Client: The target is a peptidyl-prolyl cis-trans isomerase from Actinomycetota: MLETSSNGLPAVTANAGEAPTITAPTGAAPTTLQTQDIIVGTGTEIQASSTLTVHYTLMTWSNGSIVESSWSGGQPATFPLAGVIAGWQQGLPGAKVGGRRLLVIPADLGYGPNGSGPIGPNETLIFVVDIIAVS

The starting design is a 68-residue minibinder: DKEYEKLLENFSEEQKEMFYELVREFREALEKGKPSPNIIRIHFLFQKKHPDKHSIFQEAFKKYIKSL

Where do they meet?

Consultant: Mostly along the binder's third helix. Its I40 sits among target Y56, F79, V84 and W88, while its R41 forms a salt bridge with target E68. The preceding loop touches target G83, I85, A86 and Y111. Helices 2 and 4 both reach target P80, and helix 4 also hydrogen-bonds to target Q75, P76 and T78. These structures, and every verdict on binding drawn from them, are computed rather than measured.

Client: Each round edits the baseline, the best binder so far. How does I40→Y + R41→L fare?

Consultant: It is a large predicted loss, with no reliable placement on the target. Tyrosine may crowd the hydrophobic pocket that I40 fills, and leucine cannot keep the salt bridge to target E68. Either could be responsible.

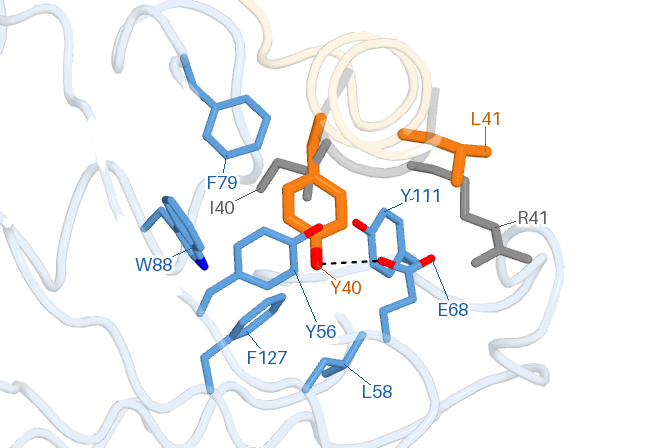
I40→Y + R41→L near target Y56, E68, F79 and W88, with old side chains gray, new ones orange and target residues blue. Each close-up shows one of several predicted models, with close polar atoms joined by dashes; the text counts only contacts that most of the models share.

Client: What about R41→E + K62→N?

Consultant: That ranks far lower, and its position is uncertain. Glutamate would face target E68 with a like charge, probably turning attraction into repulsion. Asparagine also shortens the helix 4 side chain that rests on target T78.

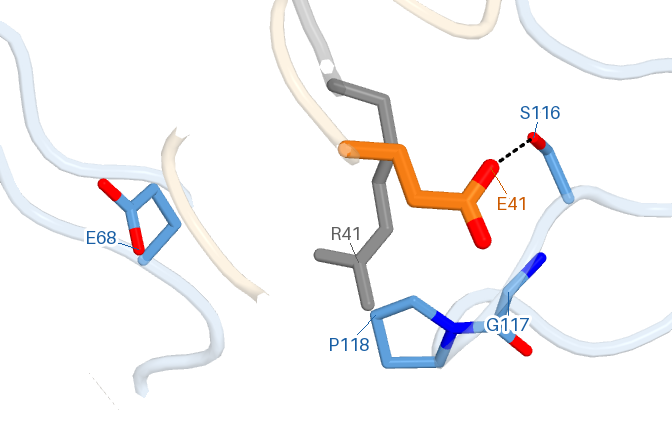
R41→E beside target E68, S116 and P118.

Client: And K62→Q alone?

Consultant: It comes out behind in the prediction, though less severely. No dependable complex emerges, but glutamine loses both lysine's charge and part of its hydrocarbon stem, which may be what suits target T78.

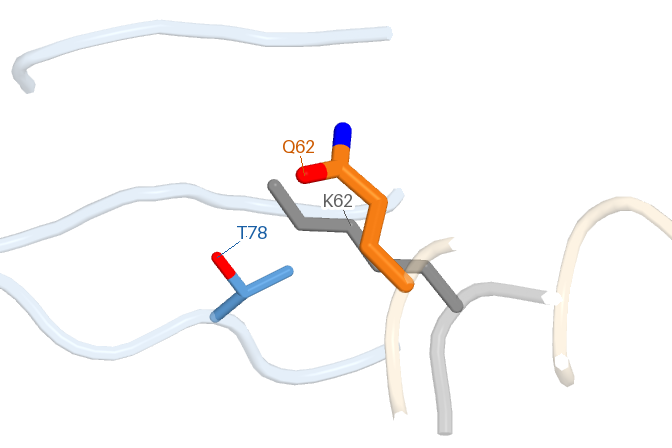
K62→Q next to target T78.

Client: What does P35→I + F44→N do?

Consultant: It is expected to reduce affinity sharply. The binder's loop P35 lies against target I85 and A86, and its F44 covers target E68 and S69. The new contacts cannot be assigned; a looser loop and the missing aromatic surface are both plausible causes.

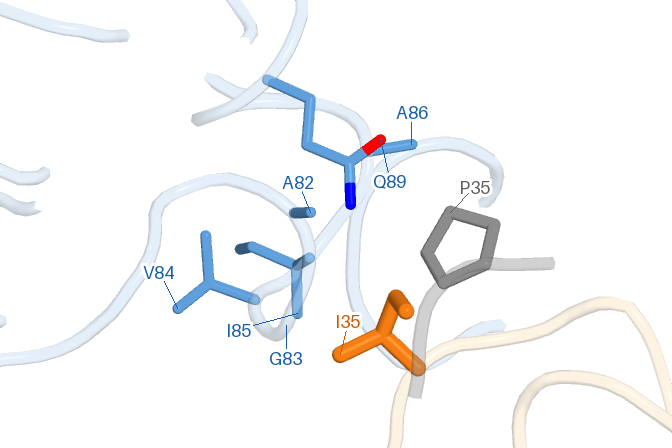
P35→I near target I85 and A86.

Client: How about P37→I?

Consultant: This is predicted to be advantageous and becomes the baseline. Like proline, isoleucine touches target Y111 from the loop. Elsewhere, binder R41 gains contact with target S116, and binder Q47 hydrogen-bonds to the backbone of target S69. Replacing the rigid ring may let helix 3 settle more closely.

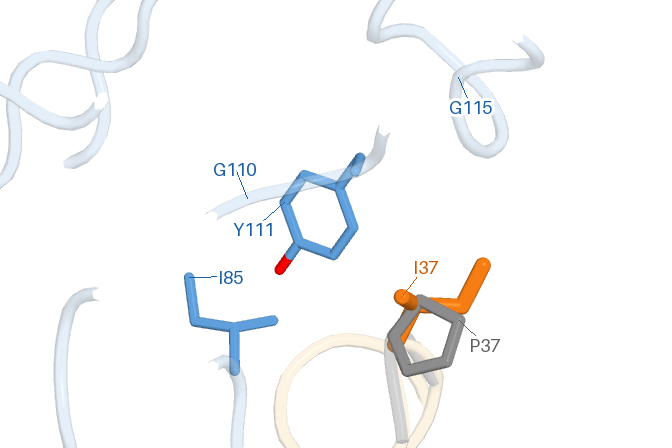
P37→I alongside target I85, G110 and Y111.

Client: From there, I37→W + F44→Q?

Consultant: The pair ranks far lower, without a convincing bound arrangement. Tryptophan may be too bulky beside target Y111, while glutamine removes the ring lying against target E68. This round cannot separate the two.

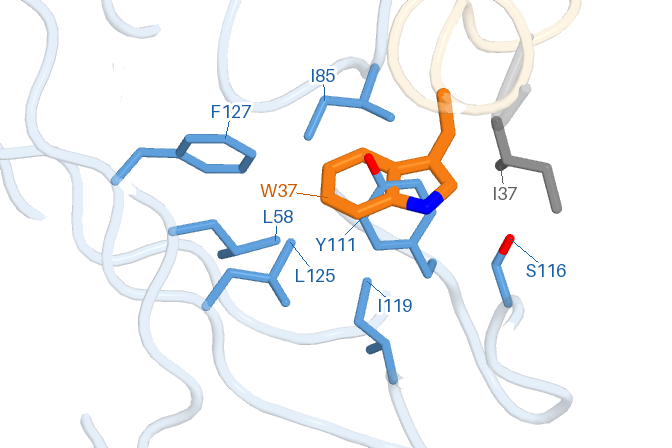
I37→W, overlaid on the earlier design's pose, near target I85, Y111 and I119.

Client: What happens with F26→I + K62→I?

Consultant: A predicted gain, and both edits join the baseline. Position 26 in helix 2 still meets target P80, and position 62 still meets target T78, whose methyl group may suit isoleucine. Binder L30, R41 and H43 gain contacts with target A82, Y111 and A77 respectively, though H43 gives up a hydrogen bond to the target's T78 backbone. That suggests a small repacking, which neither edit can claim alone.

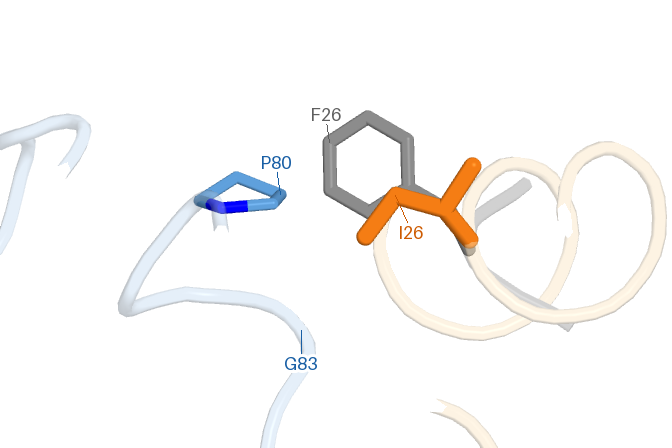
F26→I beside target P80 and G83.

Client: And H54→N + Q58→F?

Consultant: It is predicted to be severely damaging, leaving the binding geometry unresolved. Binder H54 only grazes target Q75 and P76, whereas binder Q58 hydrogen-bonds to the backbone of target P76 and T78. Phenylalanine cannot make those bonds, so it is the likelier culprit.

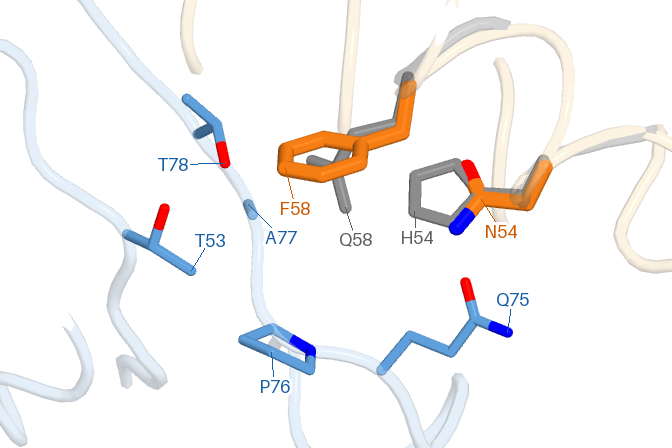
H54→N + Q58→F, overlaid on the earlier design's pose, near target Q75, P76 and T78.

Client: Where does I26→N rank?

Consultant: Far lower. Isoleucine sits against target P80, but asparagine hardly reaches it. Binder R41 loses target Y111, and binder H43 trades its contact with target A77 for the earlier backbone bond to T78. This single edit suggests that the proline ring needs a nonpolar partner.

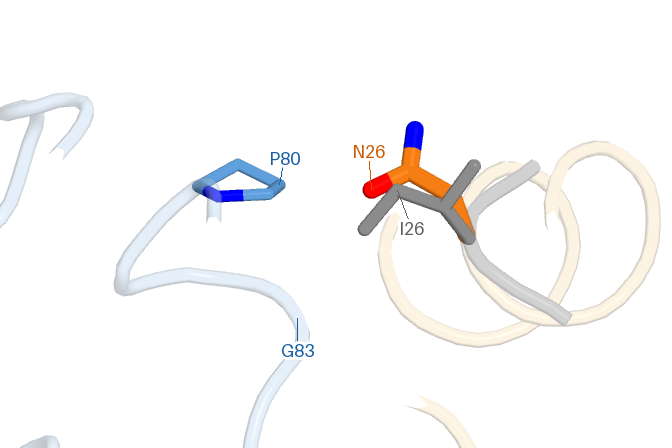
I26→N near target P80 and G83.

Client: What of I37→F + R41→H?

Consultant: It comes out far behind in the prediction. Phenylalanine keeps target Y111 and adds S116, P118 and I119. Histidine hydrogen-bonds to target E68 and touches P118, but lacks arginine's salt bridge and its contacts with target Y111 and S116. Binder I39 also loses target V84. The ring's extra contacts may fail to offset the missing arginine, or may themselves disturb the fit.

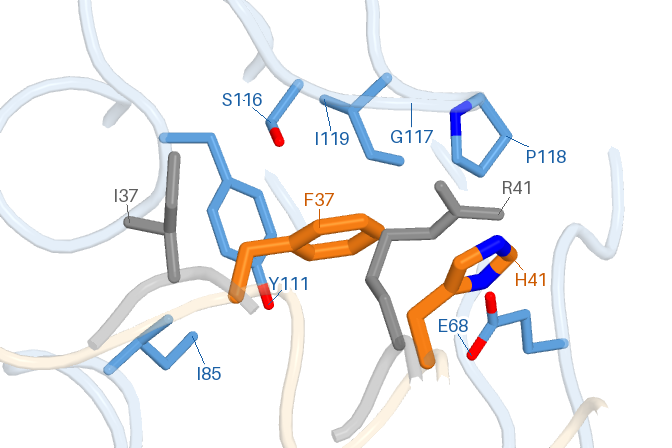
I37→F + R41→H among target E68, Y111, S116 and P118.

Client: How does S36→M do?

Consultant: Affinity is expected to be greatly reduced, and no trustworthy pose remains. Binder S36 bonds to target G83 backbone to backbone, which methionine could also do, so the contact doesn't explain the result. Perhaps a small polar side chain helps shape this loop.

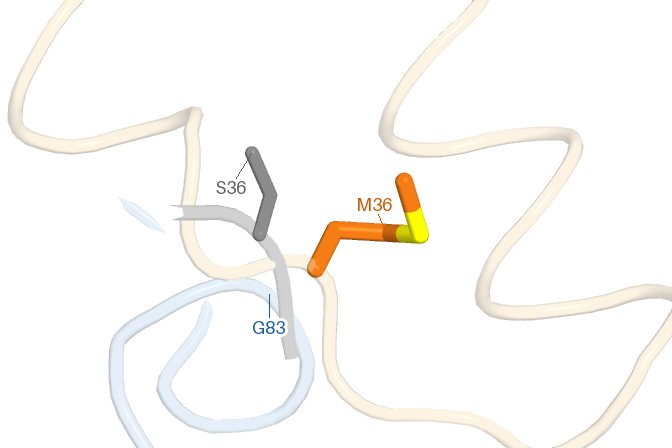
S36→M next to target G83.

Client: And I26→H + Q58→Y?

Consultant: Another large predicted loss, with no clear docking position. Histidine would bring polarity to target P80, and tyrosine probably cannot reproduce glutamine's hydrogen bonds to the backbone of target P76 and T78.

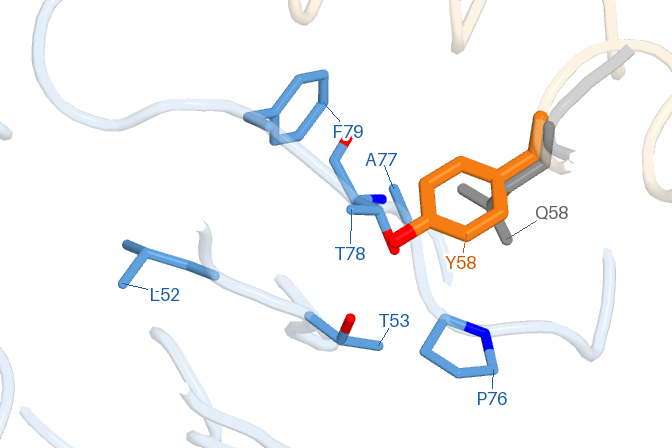
Q58→Y, overlaid on the earlier design's pose, near target P76, A77 and T78.

Client: What comes of L30→S + F61→Y?

Consultant: It ranks lower. Serine gives up leucine's contact with target A82, and tyrosine leaves target P80 to brush T78 and F79. Binder I26 loses that proline too. A new hydrogen bond from binder H54 to target Q75 apparently cannot replace the nonpolar packing.

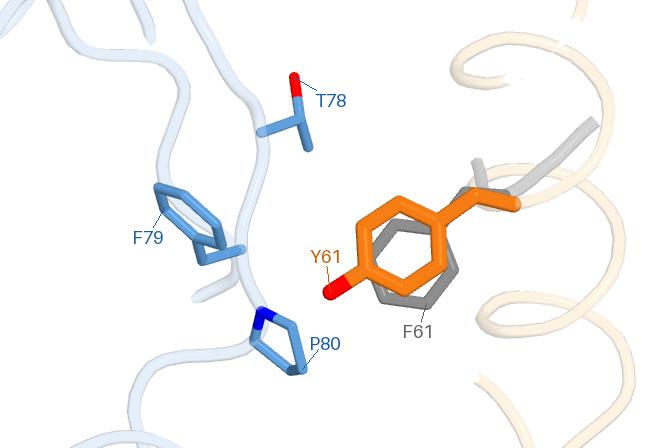
F61→Y beside target T78, F79 and P80.

Client: How about I26→L + Q47→M?

Consultant: This pair is expected to enhance affinity and becomes the baseline. Leucine keeps a hydrocarbon surface against target P80. Methionine, in helix 3, stays on target G73 but drops glutamine's hydrogen bond to the backbone of target S69. A flexible nonpolar chain may lie well over glycine, although no new contact explains the gain, and neither edit is isolated.

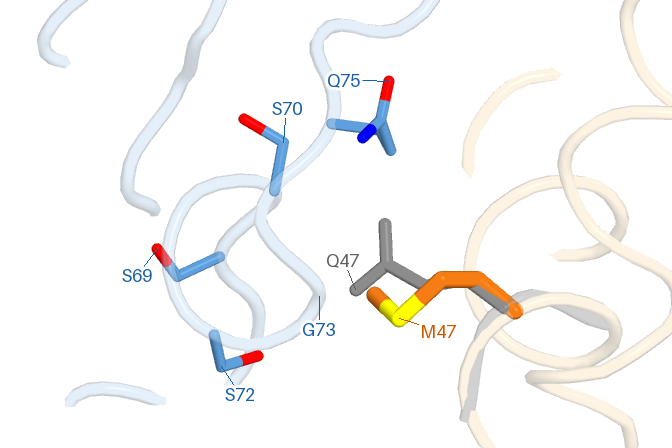
Q47→M near target S69, S72 and G73.

Client: What does F44→T do to that baseline?

Consultant: It is predicted to be highly damaging. Threonine still touches target E68 and even adds a hydrogen bond to target Y56. Binder M47 gains target S70, while binder I37 loses its baseline contact with target I85. The inference is that phenylalanine's broad surface is worth more here than an added polar bond.

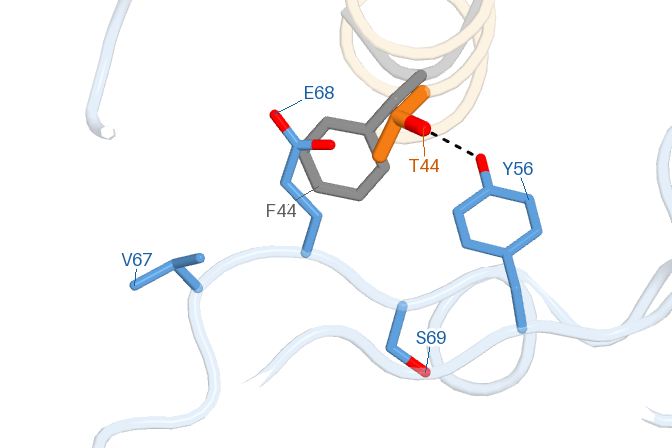
F44→T beside target Y56, E68 and S69.

Client: And I37→V + F61→Y?

Consultant: The prediction puts it far behind. The shorter valine keeps target Y111 but no longer reaches I85, and binder R41 loses target Y111. Tyrosine stays on target P80 this time, though its hydroxyl may carry a cost. Both rounds containing F61→Y rank lower, but each includes another edit.

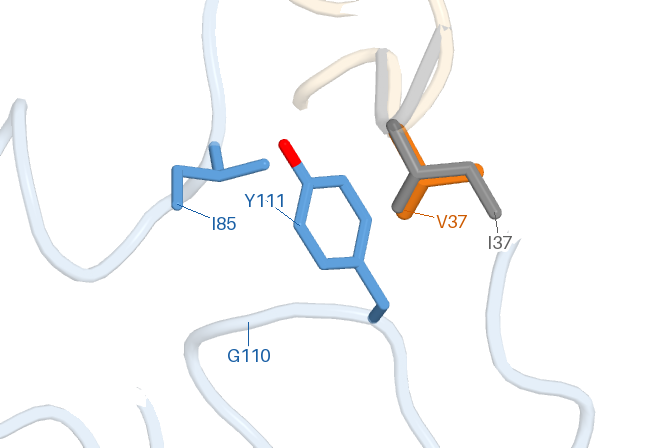
I37→V near target I85, G110 and Y111.

Client: What about L30→M + I40→K?

Consultant: A large predicted loss, with no credible complex. Lysine would bury a charge among target Y56, F79, V84 and W88. That seems costlier than exchanging leucine for methionine beside target A82, though both change together.

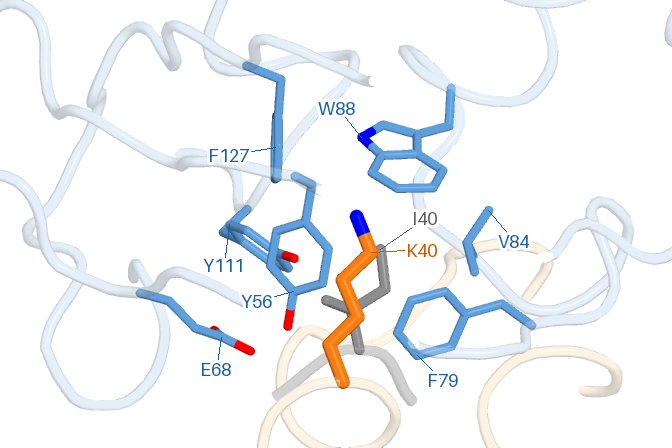
I40→K among target Y56, F79, V84 and W88.

Client: And I37→K + I40→P?

Consultant: It ranks far lower and cannot be placed reliably. Lysine would put a charge where isoleucine meets target I85 and Y111. Proline would probably underfill the hydrophobic pocket and could distort helix 3.

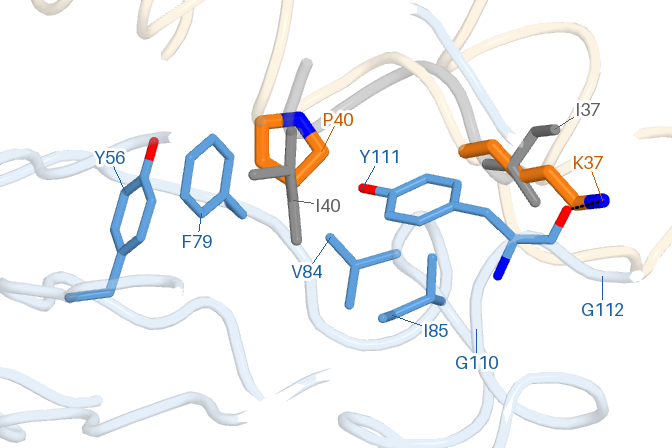
I37→K + I40→P near target Y56, F79, I85 and Y111.

Client: Which design is best overall?

Consultant: The one carrying F26→L + P37→I + Q47→M + K62→I, which ranks far higher than the start and has a confidently predicted interface: DKEYEKLLENFSEEQKEMFYELVRELREALEKGKPSINIIRIHFLFMKKHPDKHSIFQEAFIKYIKSL

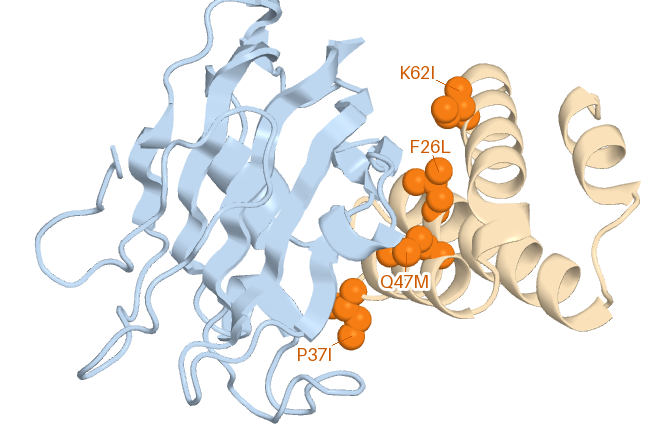
The whole final complex, with the target pale blue, the binder pale orange and side chains that differ from the start as orange spheres.

Client: So what does this target want from a binder?

Consultant: The predictions favor a nonpolar center flanked by a few specific polar contacts. Binder I40 fills the pocket of target Y56, F79, V84 and W88. Beside it, they favor arginine at binder position 41, pairing with target E68 and bonding to S116, and phenylalanine at binder position 44. In the binder's loop, they favor keeping serine at 36 and placing isoleucine at 37, against target I85 and Y111.

Around target P80, the preference is for hydrophobic side chains: leucine or isoleucine at binder position 26, supported by F61 and I65. Binder Q58 supplies an amide for the backbone of target P76 and T78. Binder M47 and I62 fit over target G73 and T78, although each arrives with a partner edit.

The clearest things to avoid on the binder, from single edits, are asparagine at 26, methionine at 36, threonine at 44 and, less strongly, glutamine at 62. Paired edits also argue against charge, proline or a bulky ring at 40, replacing R41, and aromatics at 58. An extra hydrogen bond does not, in these predictions, make up for lost hydrophobic packing.